# Reshaping a Helical Minibinder Against a DUF403 Domain

The target is a DUF403 domain-containing protein from the bacterium Agreia.

Target sequence: MVKRYVDAIPLGSSCVPRFLVNDLARYWRQLAVDYQAKSESGAPSSLRRLKLIGPRKFTYASSVLPLLTLDLRGLDKDQLVDTIVDTFLLPPSLRFLREVEYLVSTGASVDTAGQALRAVRAVDAFNGLLSDGEWRLLIGKEQSREEAEKLKEFAEARELARELQAALDEIFFSPKLEALTRKYLVF

The binder is a small helical protein of 66 residues.

Starting binder sequence: MLNENFISFMERIAKSISGGDLSEESKELLERYKKKLKEKNLSEKELEEIYLEFLEEFFKIKNKQQ

Predicted starting complex, target first:
């Protein structure tokens, strides 16, 4: 699978596997569209919404970040395949932290590492809430989105999602990555 | 081994943040947390937490008046 995307990189273009980045970005946007459509039909629960803005967003970010940094690494096509495979064998949080280490080691602000810590702390706390059976039951009991969103428990999760988003914004729109983020329409 | 990945990243990020020259306090912190990562029966989550704690303590050292 990865080899197909690398082989599709146009000659003389950057090292970024453009079609893979575009496929991930389209998939991410499609998830958001599908959620909105189901919410308007009355189908989705508040729990599904929370998963989108927290752990699914982090999974997406941890998948696209290593692909953006490939352009910075200056690898040939064979090195690209090996690098992508080795990277995606890692769990999402370790993969994310690995790429942030690369960014800092190649000149990104030390604040980038601080924002990565912020992001992983937020998603870990978010996943902790999602794993709490009593917390999930409280959120899942509500018949309407409006009633669920009034709960203190929902506000807690929403704040963690805001922390995650803020940290991701600082990383992806940092001076080192902003041009790549915009060029490939990642966010 | 997953813990070996965390050890490697911990070493690399510490050097990157310090510009390659670790203070003695930072070296002692690094060795203490590397030992923690080598403990038996650590889950992925426990390894991640050790790494994140290291970064927090390392930033505290870095942020002292220099």
């Amino acid at each position: 699978m990865v080899k197909r995307y690398v082989d599709a990189i146009p000659l003389g273009s950057s090292c970024v596997p453009r079609f893979l980045v575009n496929d991930l970005a389209r998939y991410w946007r499609q998830l958001a569209v599908d959620y909105q459509a189901k919410s308007e039909s009355g189908a989705p629960s508040s729990l599904r919404r929370l998963k989108l803005i927290g752990p699914r967003k982090f999974t997406y970010a941890s998948s696209v970040l290593p692909l953006l940094t490939l352009d910075l690494r200056g690898l040939d096509k064979d090195q690209l395949v090996d690098t992508i495979v080795d990277t995606f064998l890692l769990p999402p949080s370790l993969r994310f932290l690995r790429e942030v280490e690369y960014l800092v080691s190649t000149g990104a602000s030390v604040d980038t590492a601080g924002q990565a810590l912020r992001a992983v702390r937020a998603v870990d706390a978010f996943n902790g809430l999602l794993s709490d059976g009593e917390w999930r039951l409280l959120i899942g009991k509500e018949q309407s989105r409006e009633e669920a969103e009034k709960l203190k428990e929902f506000a807690e999760a929403r704040e963690l999602a805001r922390e995650l988003q803020a940290a991701l914004d600082e990383i992806f729109f940092s001076p080192k990555l902003e041009a790549l983020t915009r060029k490939y329409l990642v966010f | 081994m997953l813990n070996e990945n965390f050890i490697s990243f911990m070493e690399r990020i510490a050097k990157s943040i310090s510009g390659g020259d670790l203070s003695e306090e930072s070296k002692e912190l690094l060795e203490r947390y590397k030992k923690k990562l080598k403990e038996k029966n650590l889950s992925e989550k426990e390894l991640e937490e050790i790494y994140l704690e290291f970064l927090e303590e390392f930033f505290k050292i870095k942020n002292k008046q220099q």

Everything told here, structures and outcomes alike, is computed; no assay has tested whether any of these designs binds.

## The site

The target offers a surface built mostly from helices. Its greasy part consists of L94, L97, V104, V110, L117 and V120, with the small residues A113 and G114 forming a shallower stretch. Charged residues are set among them: R98 and R121 are positive, E101 and D124 negative. S93 adds a polar group, and P91 lies in a loop at the edge.

The starting binder meets this surface with its first and third helices. On helix 1, F6 and F9 lie against target L94, and F9 also reaches R98. R12 pairs with E101, I13 touches E101 and V104, S16 touches V104 and S105, and I17 rests on V110. On helix 3, E44 sits by P91, K45 forms a salt bridge with D124, and E48 hydrogen-bonds to S93 while lying close to the like-charged D124. E49 and E56 both pair with R121. Y51 covers L97, L52 sits among L117, V120 and R121, and F59 lies over V110, A113 and G114. Helix 2 makes no listed contact with the target.

Each trial below changes one or two binder residues in the best design so far, called the reference.

## Trial 1: F9->W and E53->D

Two substitutions are made together. On helix 1, F9 touches target L94 and R98 and becomes the larger aromatic tryptophan. On helix 3, E53 only grazes R121 and becomes aspartate, which keeps the negative charge on a shorter side chain.

The result is a large predicted gain, and the double variant becomes the reference. In the new model W9 lies against R98 and E101, while D53 forms a salt bridge with R121. Binder residues E44 and E48 also pick up contacts with L94, and E48 reaches L97, though S16 loses its contact with S105. A broader aromatic surface and a new charge pair could each contribute, but the two changes were made together and the gain cannot be divided between them.

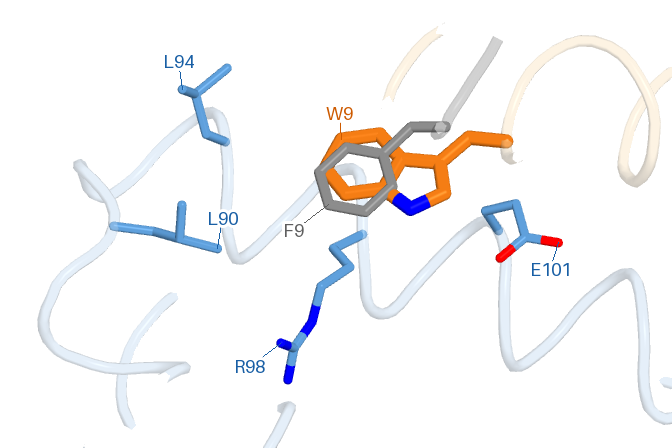
F9->W in the binder, with the old side chain in gray, the new one in orange and target residues L90, L94, R98 and E101 in blue. These views use one predicted model apiece and draw its polar contacts as dashes; the text follows the consensus of the predictions, so the two can differ.

## Trial 2: K45->D

K45, on helix 3, forms a salt bridge with target D124. The substitution to aspartate reverses its charge.

The variant is predicted to bind much more weakly, so the reference is unchanged. D45 has no lasting contact with the target. The likely reason is electrostatic: a negative side chain cannot pair with D124 and would tend to be repelled by it.

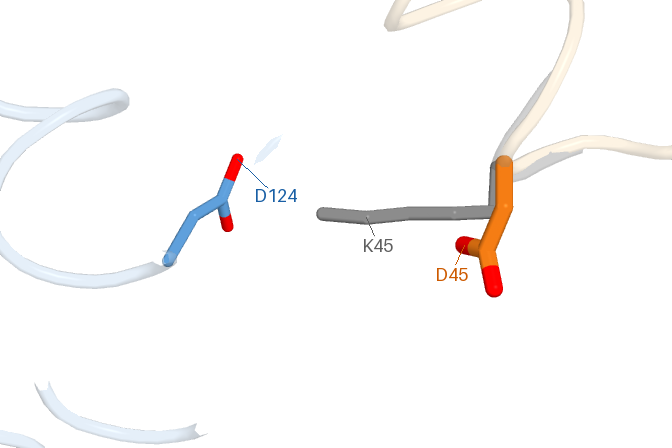
K45->D in the binder, shown with target residue D124.

## Trial 3: W9->E

This trial returns to position 9 on helix 1, where W9 of the reference lies against target R98 and E101. Glutamate replaces the broad aromatic ring with a smaller, negatively charged chain.

A large predicted loss follows, and W9 stays. The model no longer places the binder reliably on the target, so no new contacts can be read from it. The loss of aromatic surface probably matters here; whatever attraction glutamate might have for R98 does not make up for it in the prediction.

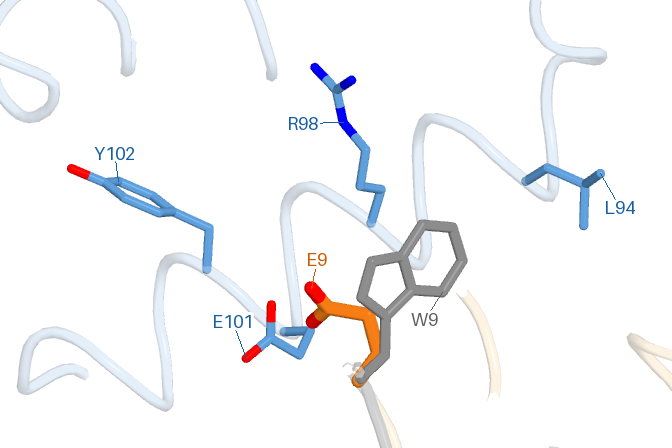
W9->E in the binder, laid onto the earlier design's pose, with target residues L94, R98, E101 and Y102.

## Trial 4: R12->K

R12, on helix 1, both touches target E101 and forms a salt bridge with it. Lysine is also positively charged but has a different end group.

Predicted affinity is essentially level with that of the reference, which is kept. K12 still rests against E101, although the salt bridge is no longer seen, and E48 on helix 3 loses its contact with L97. Keeping a long, positive side chain beside an acidic residue may be enough to hold the prediction steady.

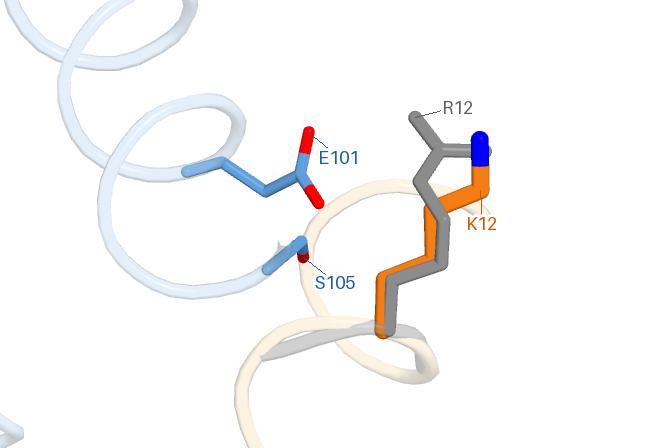
R12->K in the binder, shown with target residues E101 and S105.

## Trial 5: E44->M

E44 stands near the start of helix 3, against target P91 and L94. Methionine is of similar length but carries no charge, and on paper it looks well suited to two nonpolar neighbors.

Predicted affinity falls by a large margin, and E44 is retained. M44 touches the same two residues as before. Elsewhere, L2 loses L94 and E48 loses L97, but the model does not show why this substitution should disturb them. The contacts at position 44 therefore do not explain the size of the loss.

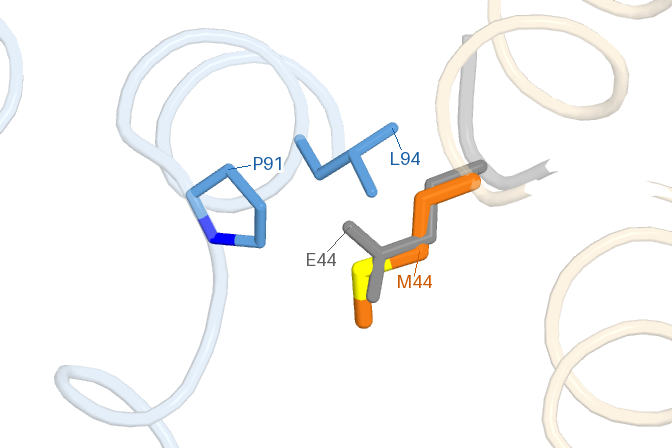
E44->M in the binder, shown with target residues P91 and L94.

## Trial 6: F59->M

F59, toward the end of helix 3, lies over target A113 and G114, the shallow part of the site. Methionine exchanges the flat ring for a flexible, still nonpolar chain.

The prediction barely moves, and the reference stands. M59 covers A113 and G114 and also touches V110. One nonpolar side chain seems able to stand in for another here, with no evident need for an aromatic ring.

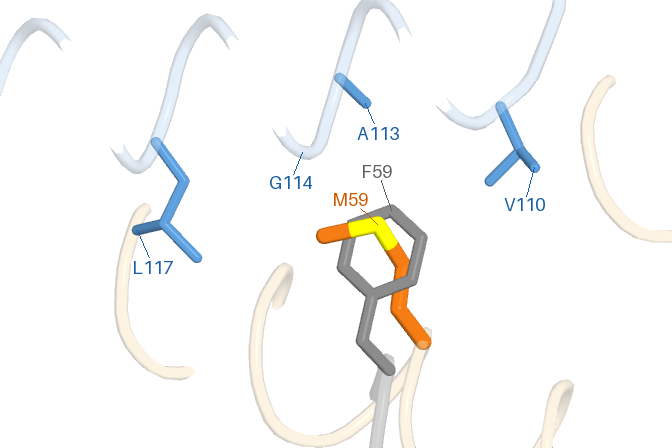
F59->M in the binder, shown with target residues V110, A113, G114 and L117.

## Trial 7: I13->L and K60->E

I13, on helix 1, touches target E101 and V104; leucine has the same number of atoms but branches at a different point. The second substitution, K60->E, reverses a charge near the end of helix 3 at a residue with no steady target contact.

Together they bring a large predicted loss, and neither is carried forward. L13 keeps E101 but loses V104, while E60 still touches nothing on the target. The surrounding contacts are reshuffled: F6 gains L90, I17 gains A113 and E48 gains S93, whereas L2 and E44 both lose L94 and E48 loses L97. The altered shape at position 13 is a plausible cause, but K60->E was never tried alone, so the blame remains shared.

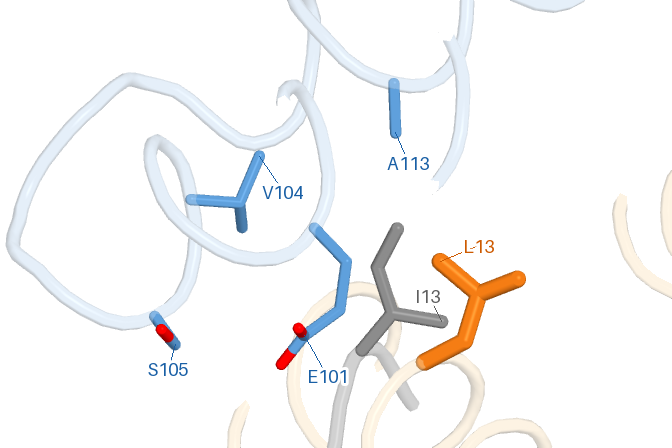
I13->L in the binder, shown with target residues E101, V104, S105 and A113.

## Trial 8: E48->G

E48 has a mixed role in the middle of the helix 3 interface. It hydrogen-bonds to target S93 and lies against L94 and L97, yet it also sits near D124, which carries the same charge. Glycine removes the whole side chain.

The variant is predicted to bind far more weakly, and E48 remains. The binder no longer settles into a dependable position in the model, so there are no new contacts to compare. Glycine has no side chain with which to replace the lost hydrogen bond and packing, which is the simplest explanation.

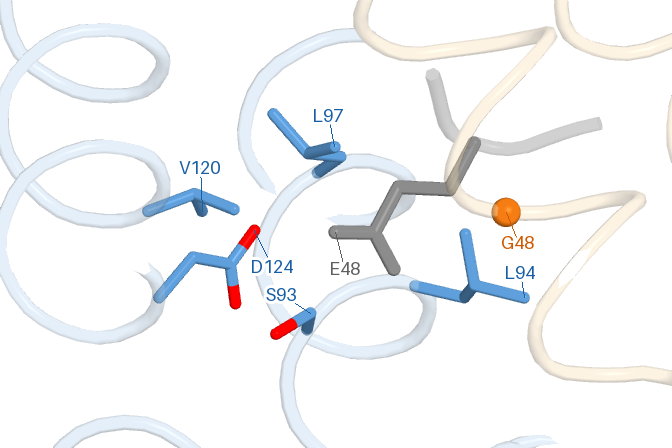
E48->G in the binder, shown with target residues S93, L94, L97, V120 and D124.

## Trial 9: I17->V and K45->F

I17, on helix 1, rests on target V110, and valine shortens it slightly. K45, on helix 3, holds the salt bridge with D124, and phenylalanine replaces its charge with an aromatic ring.

The pair produces a large predicted loss and is set aside. The model gives no trustworthy placement for either new residue. Losing the positive charge opposite D124 is a reasonable suspect, in keeping with the result of K45->D, but this trial cannot separate it from the effect of trimming I17.

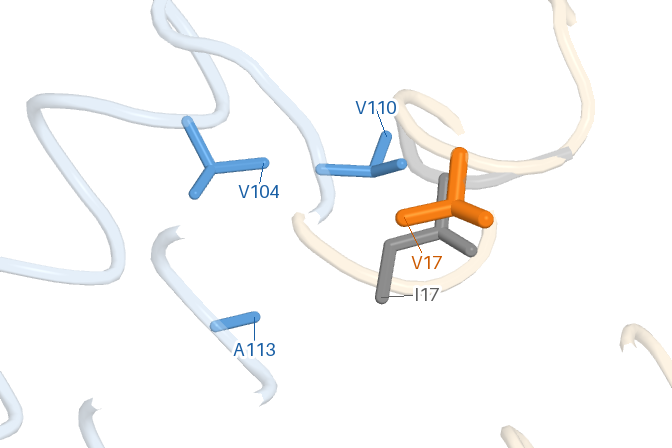
I17->V in the binder, laid onto the earlier design's pose, with target residues V104, V110 and A113.

## Trial 10: E48->N

Position 48 is tested again, with the same starting contacts: a hydrogen bond to target S93, packing on L94 and L97, and an uneasy closeness to D124. Asparagine is polar and can still form hydrogen bonds, but it is shorter than glutamate and uncharged.

Once more the predicted loss is large, and the reference is unchanged. No reliable binding position emerges, so the fate of the S93 hydrogen bond is unknown. The shorter side chain may reach less well; removing the like charge near D124 clearly brings no net predicted benefit.

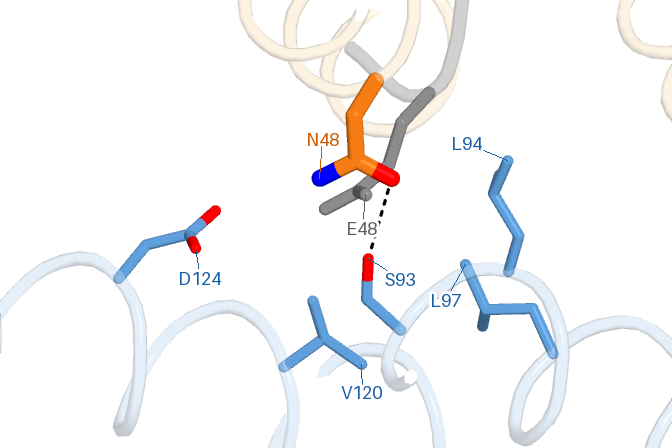
E48->N in the binder, shown with target residues S93, L94, L97, V120 and D124.

## Trial 11: F59->L

F59 still lies over target A113 and G114. Leucine is nonpolar like phenylalanine, but smaller and without a ring.

This variant is predicted to bind more tightly, by a clear margin, and becomes the reference. L59 touches V110, A113 and G114 only lightly, while I17 on helix 1 gains a contact with V104. Since the contacts at position 59 itself grow weaker, they do not account for the gain.

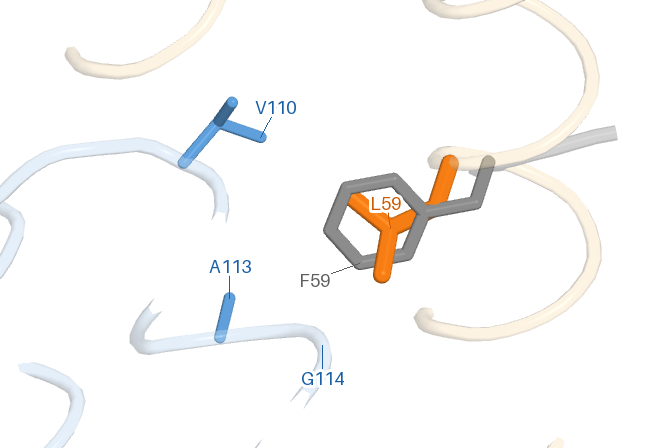
F59->L in the binder, shown with target residues V110, A113 and G114.

## Trial 12: D21->K

D21 lies in a loop of the binder and has no steady contact with the target. Lysine reverses its charge.

Predicted affinity is nearly identical, and D21 is kept. K21 makes no steady contact either, which fits a position away from the interface.

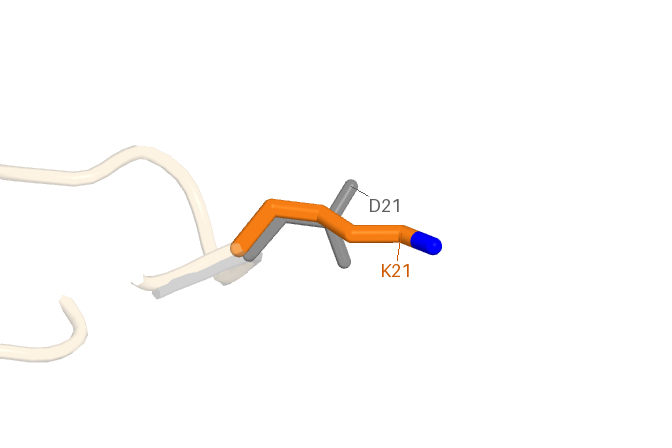
D21->K in the binder, with no target residue close enough to be drawn.

## Trial 13: E44->D and E48->L

Both substitutions fall on helix 3. In the current reference E44 only brushes target P91 and L94; aspartate keeps its charge but is shorter. E48 bonds to S93 and lies against L94 and L97, near D124; leucine is nonpolar and should, on simple grounds, suit the two leucines.

The outcome is a large predicted loss, and both glutamates stay. D44 has no steady contact. L48 lightly touches S93, L94 and L97, without the hydrogen bond, and on helix 1 W9 loses E101 while I17 loses V104. The missing polar link to S93 may contribute, but the two changes cannot be told apart.

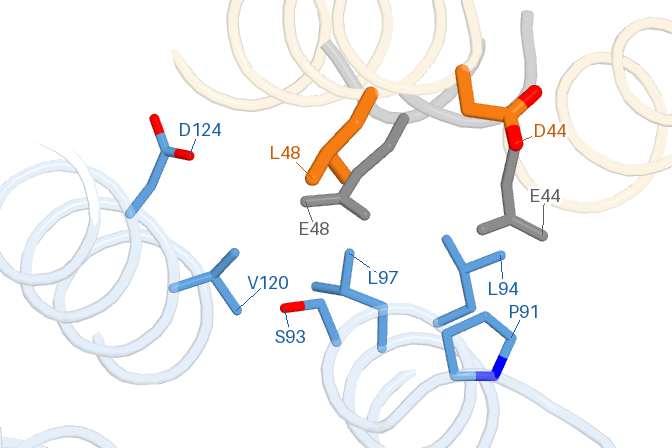
E48->L and E44->D in the binder, shown with target residues P91, S93, L94, L97, V120 and D124.

## Trial 14: R32->K

R32 belongs to helix 2 and has no steady target contact. Lysine preserves its positive charge.

The prediction is practically unchanged, so the reference stays. K32 also remains clear of the target, and a conservative exchange at such a place would be expected to have little effect.

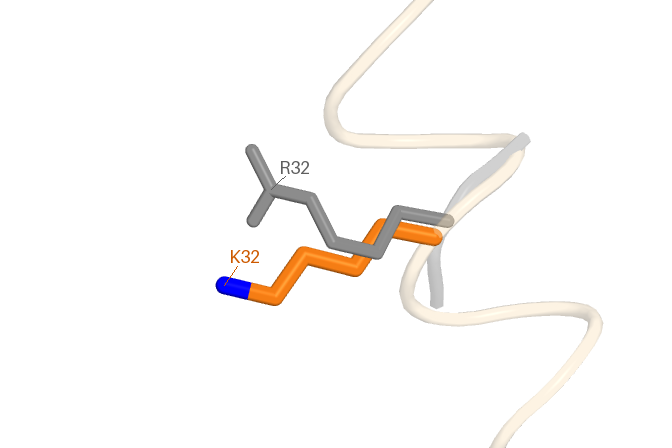
R32->K in the binder, with no target residue close enough to be drawn.

## Trial 15: F54->W

F54 is on helix 3 but makes no steady contact with the target. Tryptophan enlarges the aromatic side chain.

A clear predicted gain results, and the variant becomes the reference. W54 does not touch the target either. The differences appear around it: W9 gains L97, and L55 and L59 each gain a contact with A113, while S16 loses V104. Any benefit is therefore probably indirect, with the larger ring slightly shifting how the binder presents its other residues.

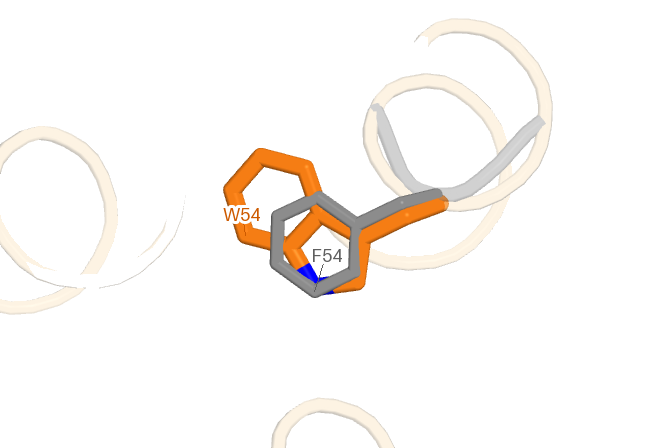
F54->W in the binder, with no target residue close enough to be drawn.

## Trial 16: E49->S

E49, on helix 3, paired with target R121 in the starting design, but in the reference its notable neighbor is D124, which has the same charge. Serine is small and neutral.

Predicted affinity stays about where it was, and E49 is kept. S49 has no steady contact. Relieving the like charge might have been expected to help, but any such effect is too small to show, or is offset by something the contacts do not reveal.

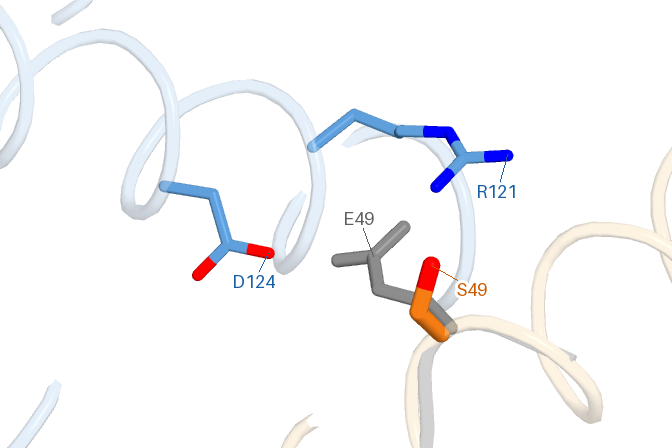
E49->S in the binder, shown with target residues R121 and D124.

## Trial 17: R12->Y

R12 again touches target E101 and forms a salt bridge with it. Tyrosine offers an aromatic ring in place of the positive charge.

The variant is predicted to bind much more weakly, and R12 stays. The binder has no dependable placement in this model. The lost charge is the likely reason, since lysine, which keeps it, left the prediction level at this same position.

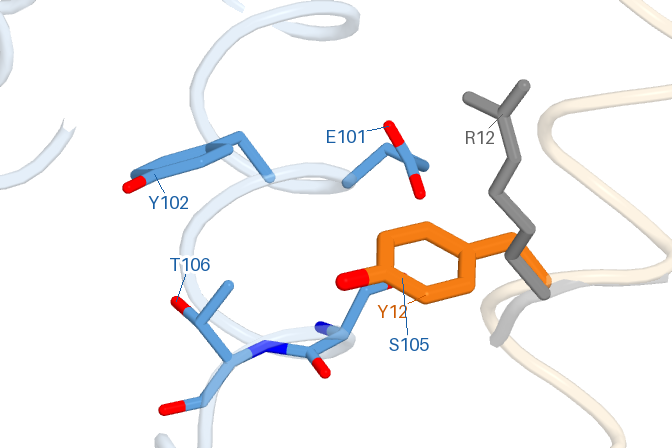
R12->Y in the binder, laid onto the earlier design's pose, with target residues E101, Y102, S105 and T106.

## The final design

The best design overall is the one from trial 15. It carries four substitutions relative to the start: F9->W, E53->D, F59->L and F54->W. Its predicted affinity is far higher than that of the starting design.

Final binder sequence: MLNENFISWMERIAKSISGGDLSEESKELLERYKKKLKEKNLSEKELEEIYLDWLEEFLKIKNKQQ

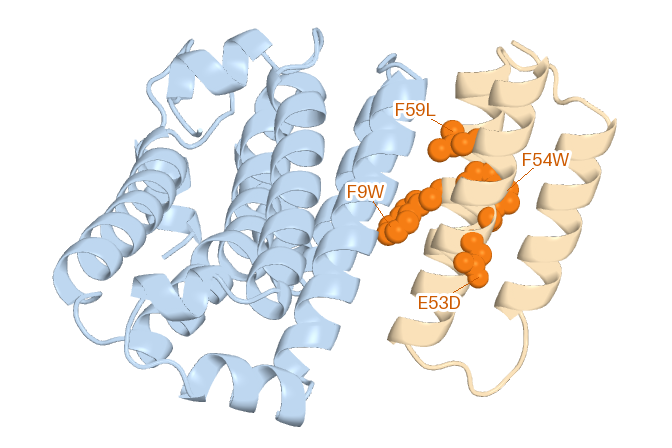
The whole final complex, with the target in pale blue, the binder in pale orange and the side chains that differ from the start as orange spheres.

## What this target wants from a binder

The predictions favor a binder that covers the target's leucines and valines while matching the charges among them. On helix 1, position 9 calls for a large aromatic residue beside L97, R98 and E101. Tryptophan serves in the final design and glutamate is heavily penalized, although tryptophan's advantage over phenylalanine was seen only together with E53->D. Position 12 needs a positive charge facing E101: arginine and lysine are predicted to do equally well, and tyrosine fails. I13 and I17 are best left as they are, though each was tested only alongside another change.

On helix 3, K45 should remain positive opposite D124; aspartate there is costly by itself, and phenylalanine was costly in company with I17->V. E48 is the least replaceable residue tested. Glycine and asparagine each bring a large predicted loss, and so does leucine when combined with E44->D, so closeness to D124 is not a reason to remove this glutamate. E44 also merits keeping, even though its contacts do not show why methionine is so poor. D53 pairs with R121 and is worth retaining, with its separate contribution unknown. Near A113 and G114, position 59 accepts several nonpolar side chains, and leucine is preferred to phenylalanine.

Residues away from the interface deserve a more open mind. D21 and R32 tolerated the single changes tried, yet F54->W improved the prediction without touching the target. The things to avoid are acidic side chains at positions 9 and 45, loss of the positive charge at position 12, and the assumption that a greasier residue must be better wherever the target shows a leucine.